# Design review: an antibody Fv against a MarR-family regulator

The starting design is an antibody Fv set against a MarR-family DNA-binding transcriptional regulator from Corynebacterium, with its third heavy-chain loop (CDR-H3) lying across a helix and the adjoining strands.

Target, possibly a single domain: MLLKRVRGARITRQLDLTFNESLVLSTIRDNPGITSGDIAEHLQSDKSTISRQLATLHTRGYVDKRKRDGNHRINDLALTSAGARALEQADDTWIRLTEAQLEGWTQREKDDFLALLRKFNAPR

Starting Fv: VH: QVQLVQSGSELKKPGASVKVSCKASGYTFTDSQMNWVRQAPGQGLEWMGWIITYTGEPTYAQGFTGRFVFSLDTSVSTAYLQISSLKAEDTAVYYCARYIWIGWSDYDDGDLSVVWGQGTTVTVSS VL: DIQMTQSPSTLSASVGDRVTITCRASQSIDNTLAWYQQKPGKAPKLLIYKASSLESGVPSRFSGSGSGTEFTLTISSLQPDDFATYYCQQLNTAPYTFGQGTKLEIK

Folding the sequences together gives this model.
């Protein structure tokens, strides 16, 4: 949650993708053939919100349906090359911004911060 | 009202350059994909490629990856097609067209909306 | 690239005739096909999308059918306004190729 809030606030100002758009794209990348309903369950969001985000991402050229065999799985969501590049650029930018925020931190401080974040985000 | 207004006809000599404009109104310009379509005299329609108006990223069809450049000026909601080193075979009508899918989803493409510019005639002759 | 082949290239018909224009894709495009009408000196006009969905304001005498690789545009009773060139376009996979066109002429 805390890392999501920091990422959402700072990275959105410097990226083409919002934090939530990045989550949708990464979910599709990591789960080939996923449906909008499964994305909604995965991200704990309602289906109408995910549907609107997918429509926007499609209009921007970041997602499409997989058309590999012409006769198979017309409903398979996939990232386009542009979507994959946009997600990679978002991840790279996040890494750079995080490194700048952590400039001057000791390695121990970084390790402690990560450990506390993992503890906070851990499942019960 | 959604509208695409293109720049006027051009008469050019071989080797020159031309820049066709396509000014959009009546919708959010950055929430679209602008396509470019060529039609040589007496010929059919030929898809040249598109530009994502949100990012400015162009995609060119094969055969249009050299002398043809798509660009944007989002401050005036305008897409551009630039053709350099003009050849006689570049003589054609050039259309911009905005394509969007309204209500697109993983199980339904939704409704197609296509708006065409009026076309710009580029004539290249000695 | 997906090749779109229209037939016939030219079709002569009279007012009141029923005409059919076909479009064949080199691979399956499911239903992601659009039909356009173009008159001389004008931009194309969308008639049908998703193979069979009629665009708003298009007369009901226009209809489309097909899926996969074979598609048809039918005009049930030709009107004088229908003499034009017709194009199909696949919207399945970039490049979004057009058919070569079918010129519908008055007999």
């Amino acid at each position: 949650m805390l890392l999501k809030r920091v990422r959402g606030a700072r990275i959105t100002r410097q990226l083409d993708l919002t934090f939530n758009e990045s989550l949708v794209l990464s979910t599709i990348r990591d789960n080939p053939g996923i449906t909008s309903g499964d994305i909604a369950e995965h991200l704990q969001s309602d289906k109408s919100t995910i549907s609107r985000q997918l429509a926007t991402l499609h209009t921007r050229g970041y997602v499409d349906k997989r058309k590999r065999d012409g006769n198979h799985r017309i409903n398979d969501l996939a990232l386009t090359s542009a979507g994959a590049r946009a997600l990679e650029q978002a991840d790279d930018t996040w890494i750079r911004l995080t490194e700048a925020q952590l400039e001057g931190w000791t390695q121990r401080e970084k390790d402690d911060f990560l450990a506390l974040l993992r503890k906070f985000n851990a499942p019960r | 009202q959604v509208q695409l207004v293109q720049s006027g006809s051009e008469l050019k000599k071989p080797g020159a350059s031309v820049k066709v404009s396509c000014k959009a109104s009546g919708y959010t310009f950055t929430d679209s994909q602008m396509n470019w379509v060529r039609q040589a005299p007496g010929q059919g329609l030929e898809w040249m490629g598109w530009i994502i108006t949100y990012t400015g990223e162009p995609t060119y069809a094969q055969g249009f990856t050299g002398r043809f450049v798509f660009s944007l000026d989002t401050s005036v909601s305008t897409a551009y097609l630039q053709i350099s080193s003009l050849k006689a075979e570049d003589t054609a009508v050039y259309y911009c067209a905005r394509y969007i899918w309204i209500g697109w989803s993983d199980y339904d493409d939704g409704d197609l909306s296509v708006v065409w510019g009026q076309g710009t005639t580029v004539t290249v002759s000695s | 690239d997906i090749q779109m082949t229209q037939s016939p290239s030219t079709l002569s018909a009279s007012v009141g005739d029923r005409v059919t224009i076909t479009c064949r894709a080199s691979q399956s495009i499911d239903n992601t096909l659009a039909w356009y009408q173009q008159k001389p000196g004008k931009a194309p006009k969308l008639l049908i999308y998703k193979a069979s969905s009629l665009e708003s304001g298009v007369p009901s005498r226009f209809s489309g059918s097909g899926s996969g690789t074979e598609f048809t545009l039918t005009i049930s009773s030709l009107q004088p306004d229908d003499f034009a060139t017709y194009y199909c376009q696949q919207l399945n996979t970039a490049p979004y190729t057009f058919g070569q066109g079918t010129k519908l002429e008055i007999k």

Every structure and binding effect described here is computed, not measured. Numbering is sequential along each chain. Binder residues are marked HC (heavy chain) or LC (light chain), and unmarked residues are the target's.

HC Trp104 lies against Leu54, His58 and Leu77, while CDR-H2 covers Arg60 to Tyr62. Salt bridges join HC Glu57 to Arg85 and HC Asp109 to Lys65. Each trial is compared with the baseline, the best design so far.

## 1. HC 31, 54 and 109

The swaps are HC Asp31 to Met, HC Tyr54 to Ser and HC Asp109 to Leu. The old residues respectively graze Thr59, rest on Asp16 and Arg60, and pair with Lys65. Taken together, the swaps appear to disfavor predicted binding. HC Met31 meets Arg60 and HC Ser54 hydrogen-bonds to Tyr62, but these gains may not repay the lost ring and salt bridge.

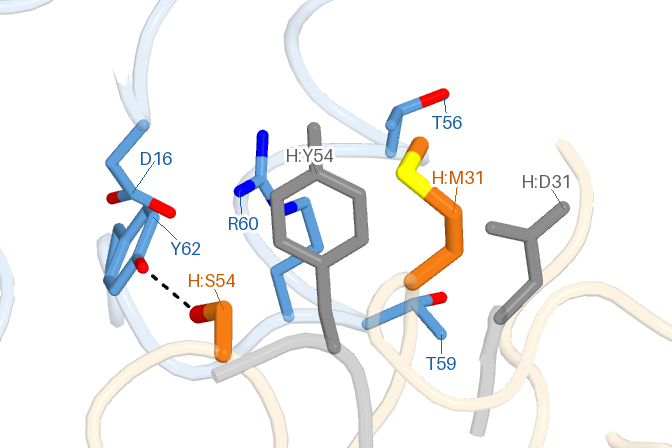
HC Tyr54 to Ser and HC Asp31 to Met near Asp16, Arg60 and Tyr62, with old side chains gray, new ones orange and target residues blue. Here and below, any dashes link polar atoms that lie close in one sampled model; the text goes by what most predictions agree on, which may be fewer bonds.

## 2. HC 32, 104 and 106

This trial makes HC Ser32 to Asp, HC Trp104 to Asn and HC Asp106 to Glu. The serine skims Thr59, the tryptophan covers the Leu54 patch, and the aspartate hydrogen-bonds to Ser36. Modeling suggests a large loss of affinity. No reliable pose emerges, plausibly because a small amide cannot replace an indole against leucines.

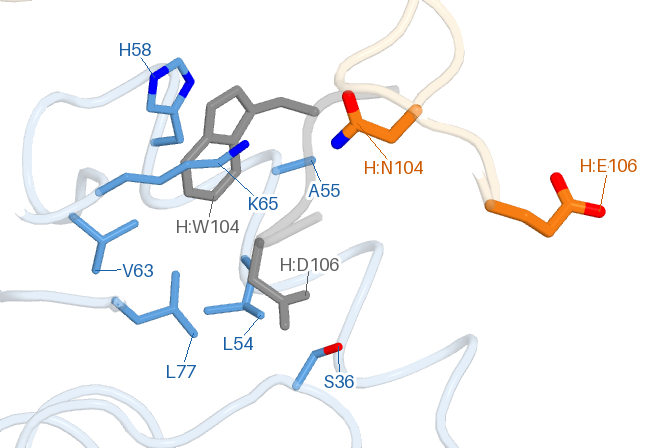
HC Asp106 to Glu and HC Trp104 to Asn, overlaid on the earlier pose near Ser36, Leu54, His58 and Leu77.

## 3. HC 101 and 105, LC 93

The swaps are HC Trp101 to His, HC Ser105 to Ala and LC Thr93 to Asp. The originals respectively lean on His58, make a backbone hydrogen bond with Lys65 and brush Lys67. Predicted affinity is compromised. None of the replacements makes a firm contact, and HC Trp104 loses its hydrogen bond to His58, suggesting a looser loop.

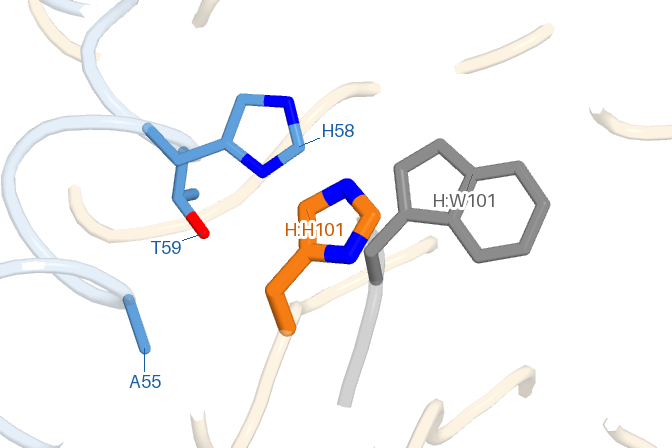
HC Trp101 to His beside Ala55, His58 and Thr59.

## 4. HC 104, 105 and 108

Three CDR-H3 residues change: HC Trp104 to Phe on the leucine patch, and HC Ser105 to Gly and HC Asp108 to Gly, both beside Lys65. The combination appears to disfavor binding in the model. The pose shifts, and HC Phe104 keeps the leucines but no longer reaches Val63 through Lys65. The Lys65 salt bridge also breaks, so weaker strand contact may be responsible.

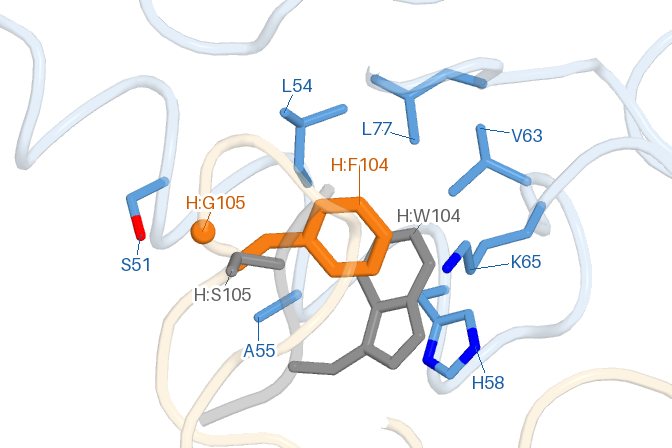
HC Trp104 to Phe and HC Ser105 to Gly near Ser51, Leu54, His58 and Leu77.

## 5. HC 52

The only swap is HC Ile52 to Val, where isoleucine sits against Arg60 and Gly61. Modeling suggests that the binder gains affinity, and this becomes the baseline. Valine keeps both partners. A shorter branched side chain may fit this loop more easily, though the contacts show no clear gain.

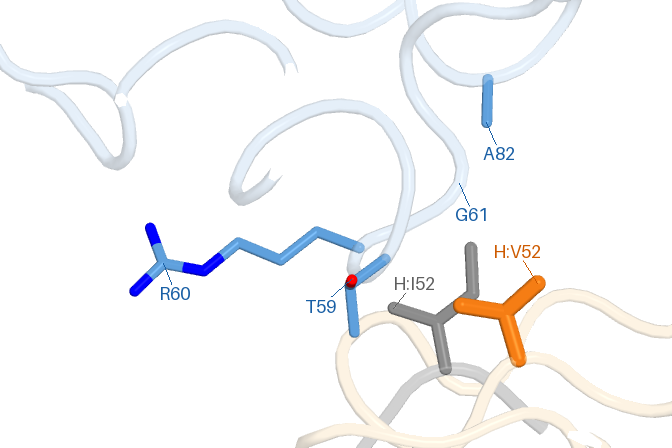
HC Ile52 to Val beside Arg60 and Gly61.

## 6. HC 57 and 107, LC 92

HC Glu57 to Gln changes the partner of Arg85. It comes with HC Tyr107 to His and LC Asn92 to Leu, whose originals lightly touch Lys65 and Lys67, respectively. Predicted affinity is severely compromised. The model finds no dependable pose, and the neutralized salt bridge is one candidate cause.

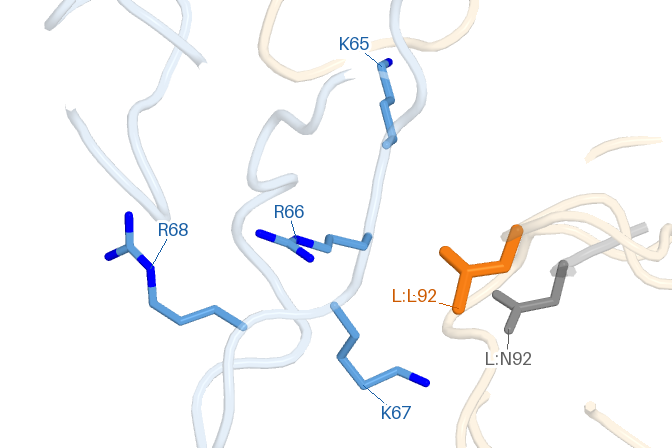
LC Asn92 to Leu near Lys65 through Arg68.

## 7. HC 109

HC Asp109 to Glu lengthens the acid paired with Lys65. Taken on its own, it appears to strongly disfavor predicted binding. Glutamate only grazes His58 and Lys65, and the salt bridge disappears. In this pose, the pairing probably depends on length as well as charge.

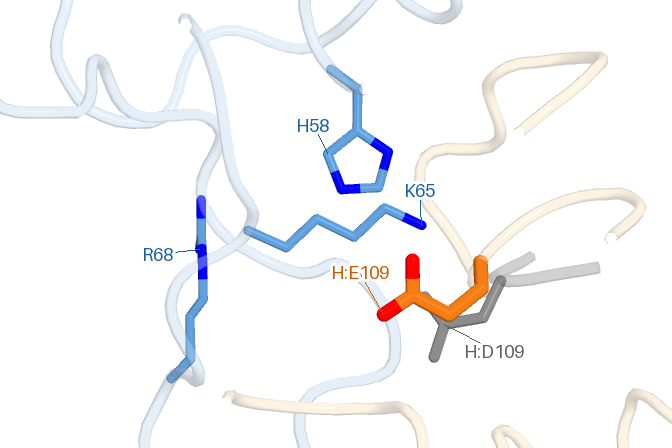
HC Asp109 to Glu near His58, Lys65 and Arg68.

## 8. HC 100 and 108, LC 28

The swaps are HC Ile100 to Val, HC Asp108 to Gly and LC Ser28 to Leu. The isoleucine has no stable partner, while the others skim Lys65 and Gly70, respectively. Modeling suggests a gain in affinity, and all three enter the baseline.

In a shifted pose, HC Val100 meets Thr59 and the HC Gly108 backbone hydrogen-bonds to Lys65. LC Leu28 lies against Arg73 and makes a backbone hydrogen bond with Lys67. Engaging these peripheral positions probably helps, though no swap can be credited alone.

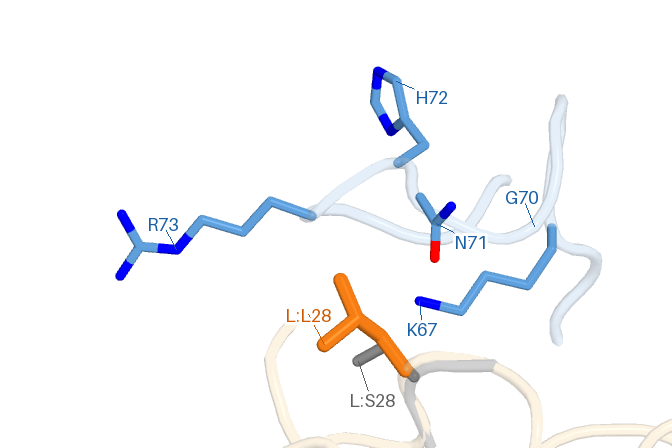
LC Ser28 to Leu near Lys67 and Arg73, with the old binder overlaid on the new pose.

## 9. HC 57 and 104, LC 28

This trial combines HC Glu57 to Gln, HC Trp104 to Phe and LC Leu28 to Ser. The old residues engage Arg85, the leucine patch and Arg73, respectively. Predicted affinity is badly compromised. No trustworthy pose remains, perhaps because separate anchors change at once.

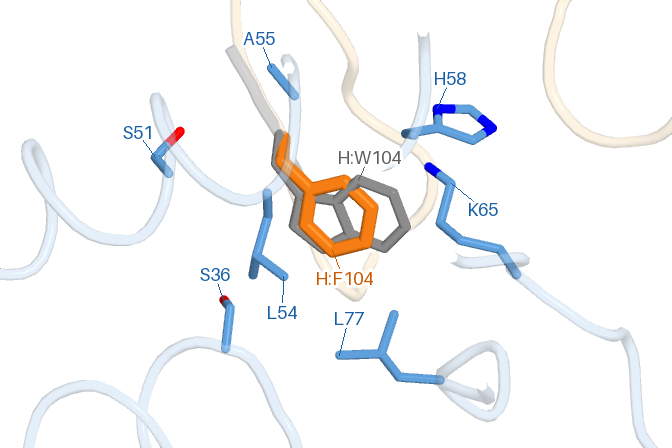
HC Trp104 to Phe near Leu54, His58, Lys65 and Leu77.

## 10. HC 107

HC Tyr107 to Ala removes a ring that only brushes Lys65. Taken on its own, it appears to strongly disfavor binding in the model. Alanine keeps that faint contact, so the local picture explains little. The effect may be indirect, since a baseline salt bridge between HC Asp31 and Arg60 is lost, as is the backbone pairing of HC Gln33 with Thr59.

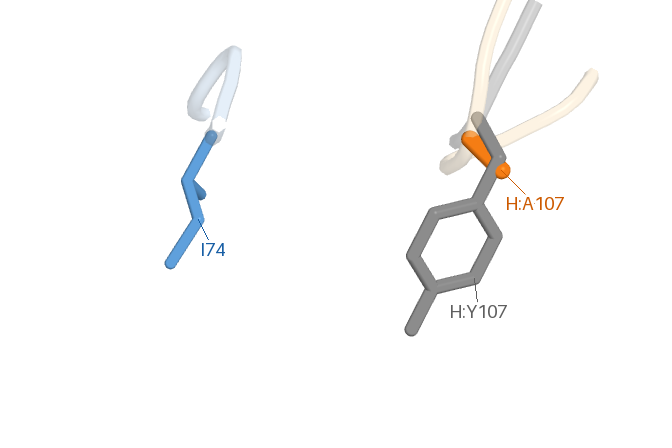
HC Tyr107 to Ala near Ile74.

## 11. HC 52 and 57, LC 92

The swaps are HC Val52 to Asp, HC Glu57 to Gln and LC Asn92 to Phe. The originals respectively cover Gly61 and Tyr62, pair with Arg85 and hydrogen-bond to Asn75. Modeling suggests a steep loss of affinity. HC Asp52 hydrogen-bonds to Tyr62, but the other replacements make only glancing contact. Losing the Arg85 and Asn75 interactions likely outweighs that gain.

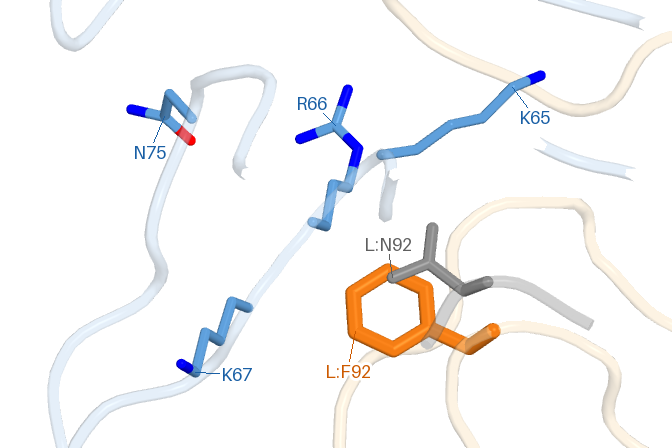
LC Asn92 to Phe near Lys65, Arg66 and Asn75.

## 12. HC 32 and 57, LC 28

Here the swaps are HC Ser32 to Asp, HC Glu57 to Asp and LC Leu28 to Ile. The serine skims Thr59 and Arg60, the glutamate holds Arg85, and the leucine engages Lys67 and Arg73. Predicted affinity is heavily compromised. HC Asp57 appears too short to reach Arg85, and LC Ile28 merely grazes Asn71, so either could contribute.

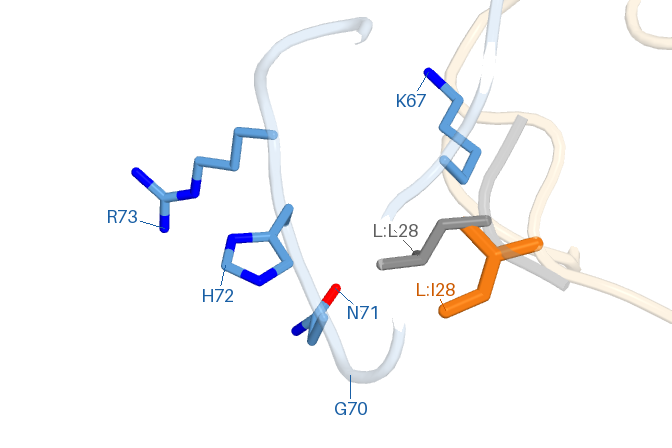
LC Leu28 to Ile near Lys67, Asn71 and Arg73.

## 13. HC 54, 107 and 109

The swaps are HC Tyr54 to Arg, HC Tyr107 to Ala and HC Asp109 to Pro. In this baseline, HC Tyr54 hydrogen-bonds to the backbone of Arg13 through Leu15, and the other two only brush Lys65. Together, the swaps appear to favor predicted binding, and all are carried forward.

HC Arg54 forms a salt bridge with Asp16 and lies against Tyr62 and the like-charged Arg60. The new bridge may help, and proline may stiffen CDR-H3 at a position that has already lost its salt bridge. HC Ala107, costly alone, is accommodated in this company.

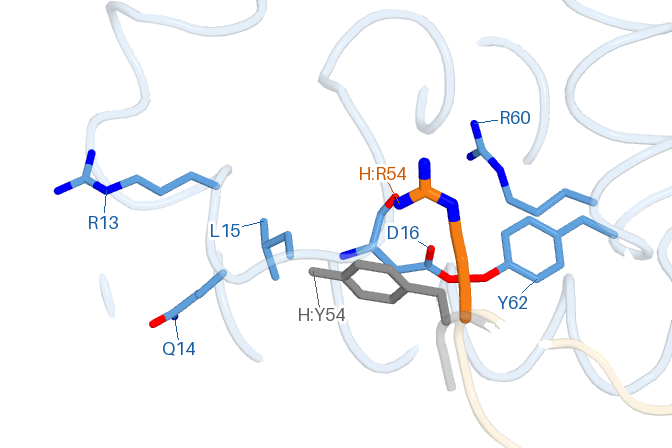
HC Tyr54 to Arg near Asp16, Arg60 and Tyr62.

## 14. HC 52, 106 and 109

This trial makes HC Val52 to Pro, HC Asp106 to Tyr and HC Pro109 to Thr. The valine covers Gly61, Tyr62 and Ala82, the aspartate hydrogen-bonds to the Gly37 backbone, and the proline contacts the target only faintly. Modeling suggests a large loss of affinity. HC Pro52 keeps only Ala82, HC Tyr106 makes a backbone hydrogen bond with Asn75, and HC Thr109 stays marginal. Moving proline between loops may distort both.

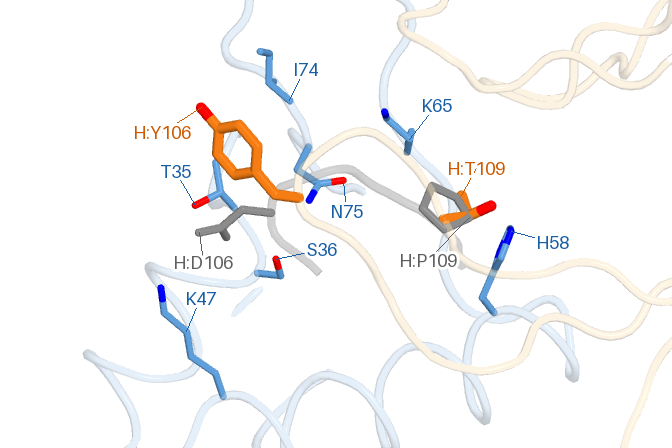
HC Asp106 to Tyr and HC Pro109 to Thr near Ser36, His58, Lys65 and Asn75.

## 15. HC 33 and 106, LC 28

The swaps are HC Gln33 to Leu, HC Asp106 to Tyr and LC Leu28 to Ile. The old residues meet the Thr59 backbone, the Gly37 backbone and Asn71, respectively. Predicted affinity is roughly conserved, and the baseline stands. HC Leu33 keeps the backbone bond and adds contact with Arg60 and Gly61, possibly offsetting the weaker contacts of the other two.

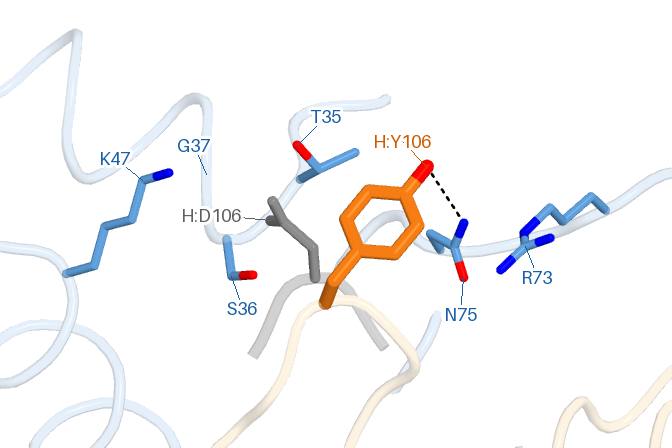
HC Asp106 to Tyr near Ser36, Gly37 and Asn75.

## What this target wants

The best design comes from trial 13, with a confidently modeled interface and far better predicted binding than the start. It carries HC Val52, HC Arg54, HC Val100, HC Ala107, HC Gly108, HC Pro109 and LC Leu28.

Final Fv: VH: QVQLVQSGSELKKPGASVKVSCKASGYTFTDSQMNWVRQAPGQGLEWMGWIVTRTGEPTYAQGFTGRFVFSLDTSVSTAYLQISSLKAEDTAVYYCARYVWIGWSDAGPGDLSVVWGQGTTVTVSS VL: DIQMTQSPSTLSASVGDRVTITCRASQLIDNTLAWYQQKPGKAPKLLIYKASSLESGVPSRFSGSGSGTEFTLTISSLQPDDFATYYCQQLNTAPYTFGQGTKLEIK

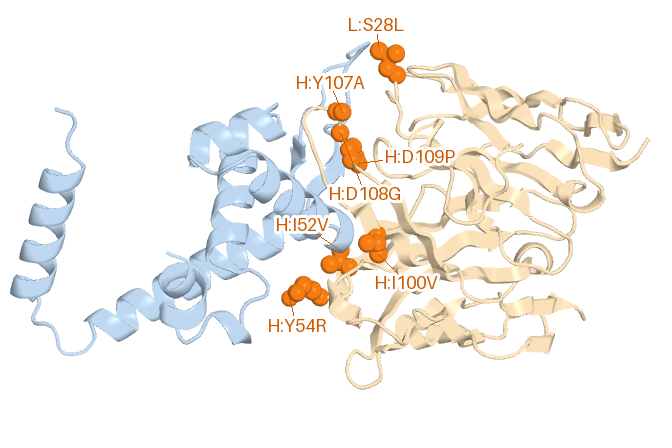
The final complex, with the target pale blue, the binder pale orange and side chains that differ from the start as orange spheres.

The predictions favor a large aromatic at HC 104 over Leu54, His58 and Leu77, supported by HC Trp101 on His58. They also favor a small branched hydrophobe at HC 52 and a glutamate at HC 57 long enough to reach Arg85. Every variant replacing HC Trp104 or HC Glu57 fares worse, although neither is changed alone.

Around this core, the favored combination places arginine at HC 54 opposite Asp16 and valine at HC 100 against Thr59. The polar light-chain residues LC Asp30, LC Asn92 and LC Tyr96 engage Lys65 and Asp64. HC 33 and HC 106 appear more tolerant, at least when changed together.

The predictions argue against shrinking the aromatic anchors, putting proline or aspartate at HC 52, or assuming aspartate and glutamate are interchangeable. HC 107 to 109 are best judged with the rest of the design, since even lightly touching residues there can matter.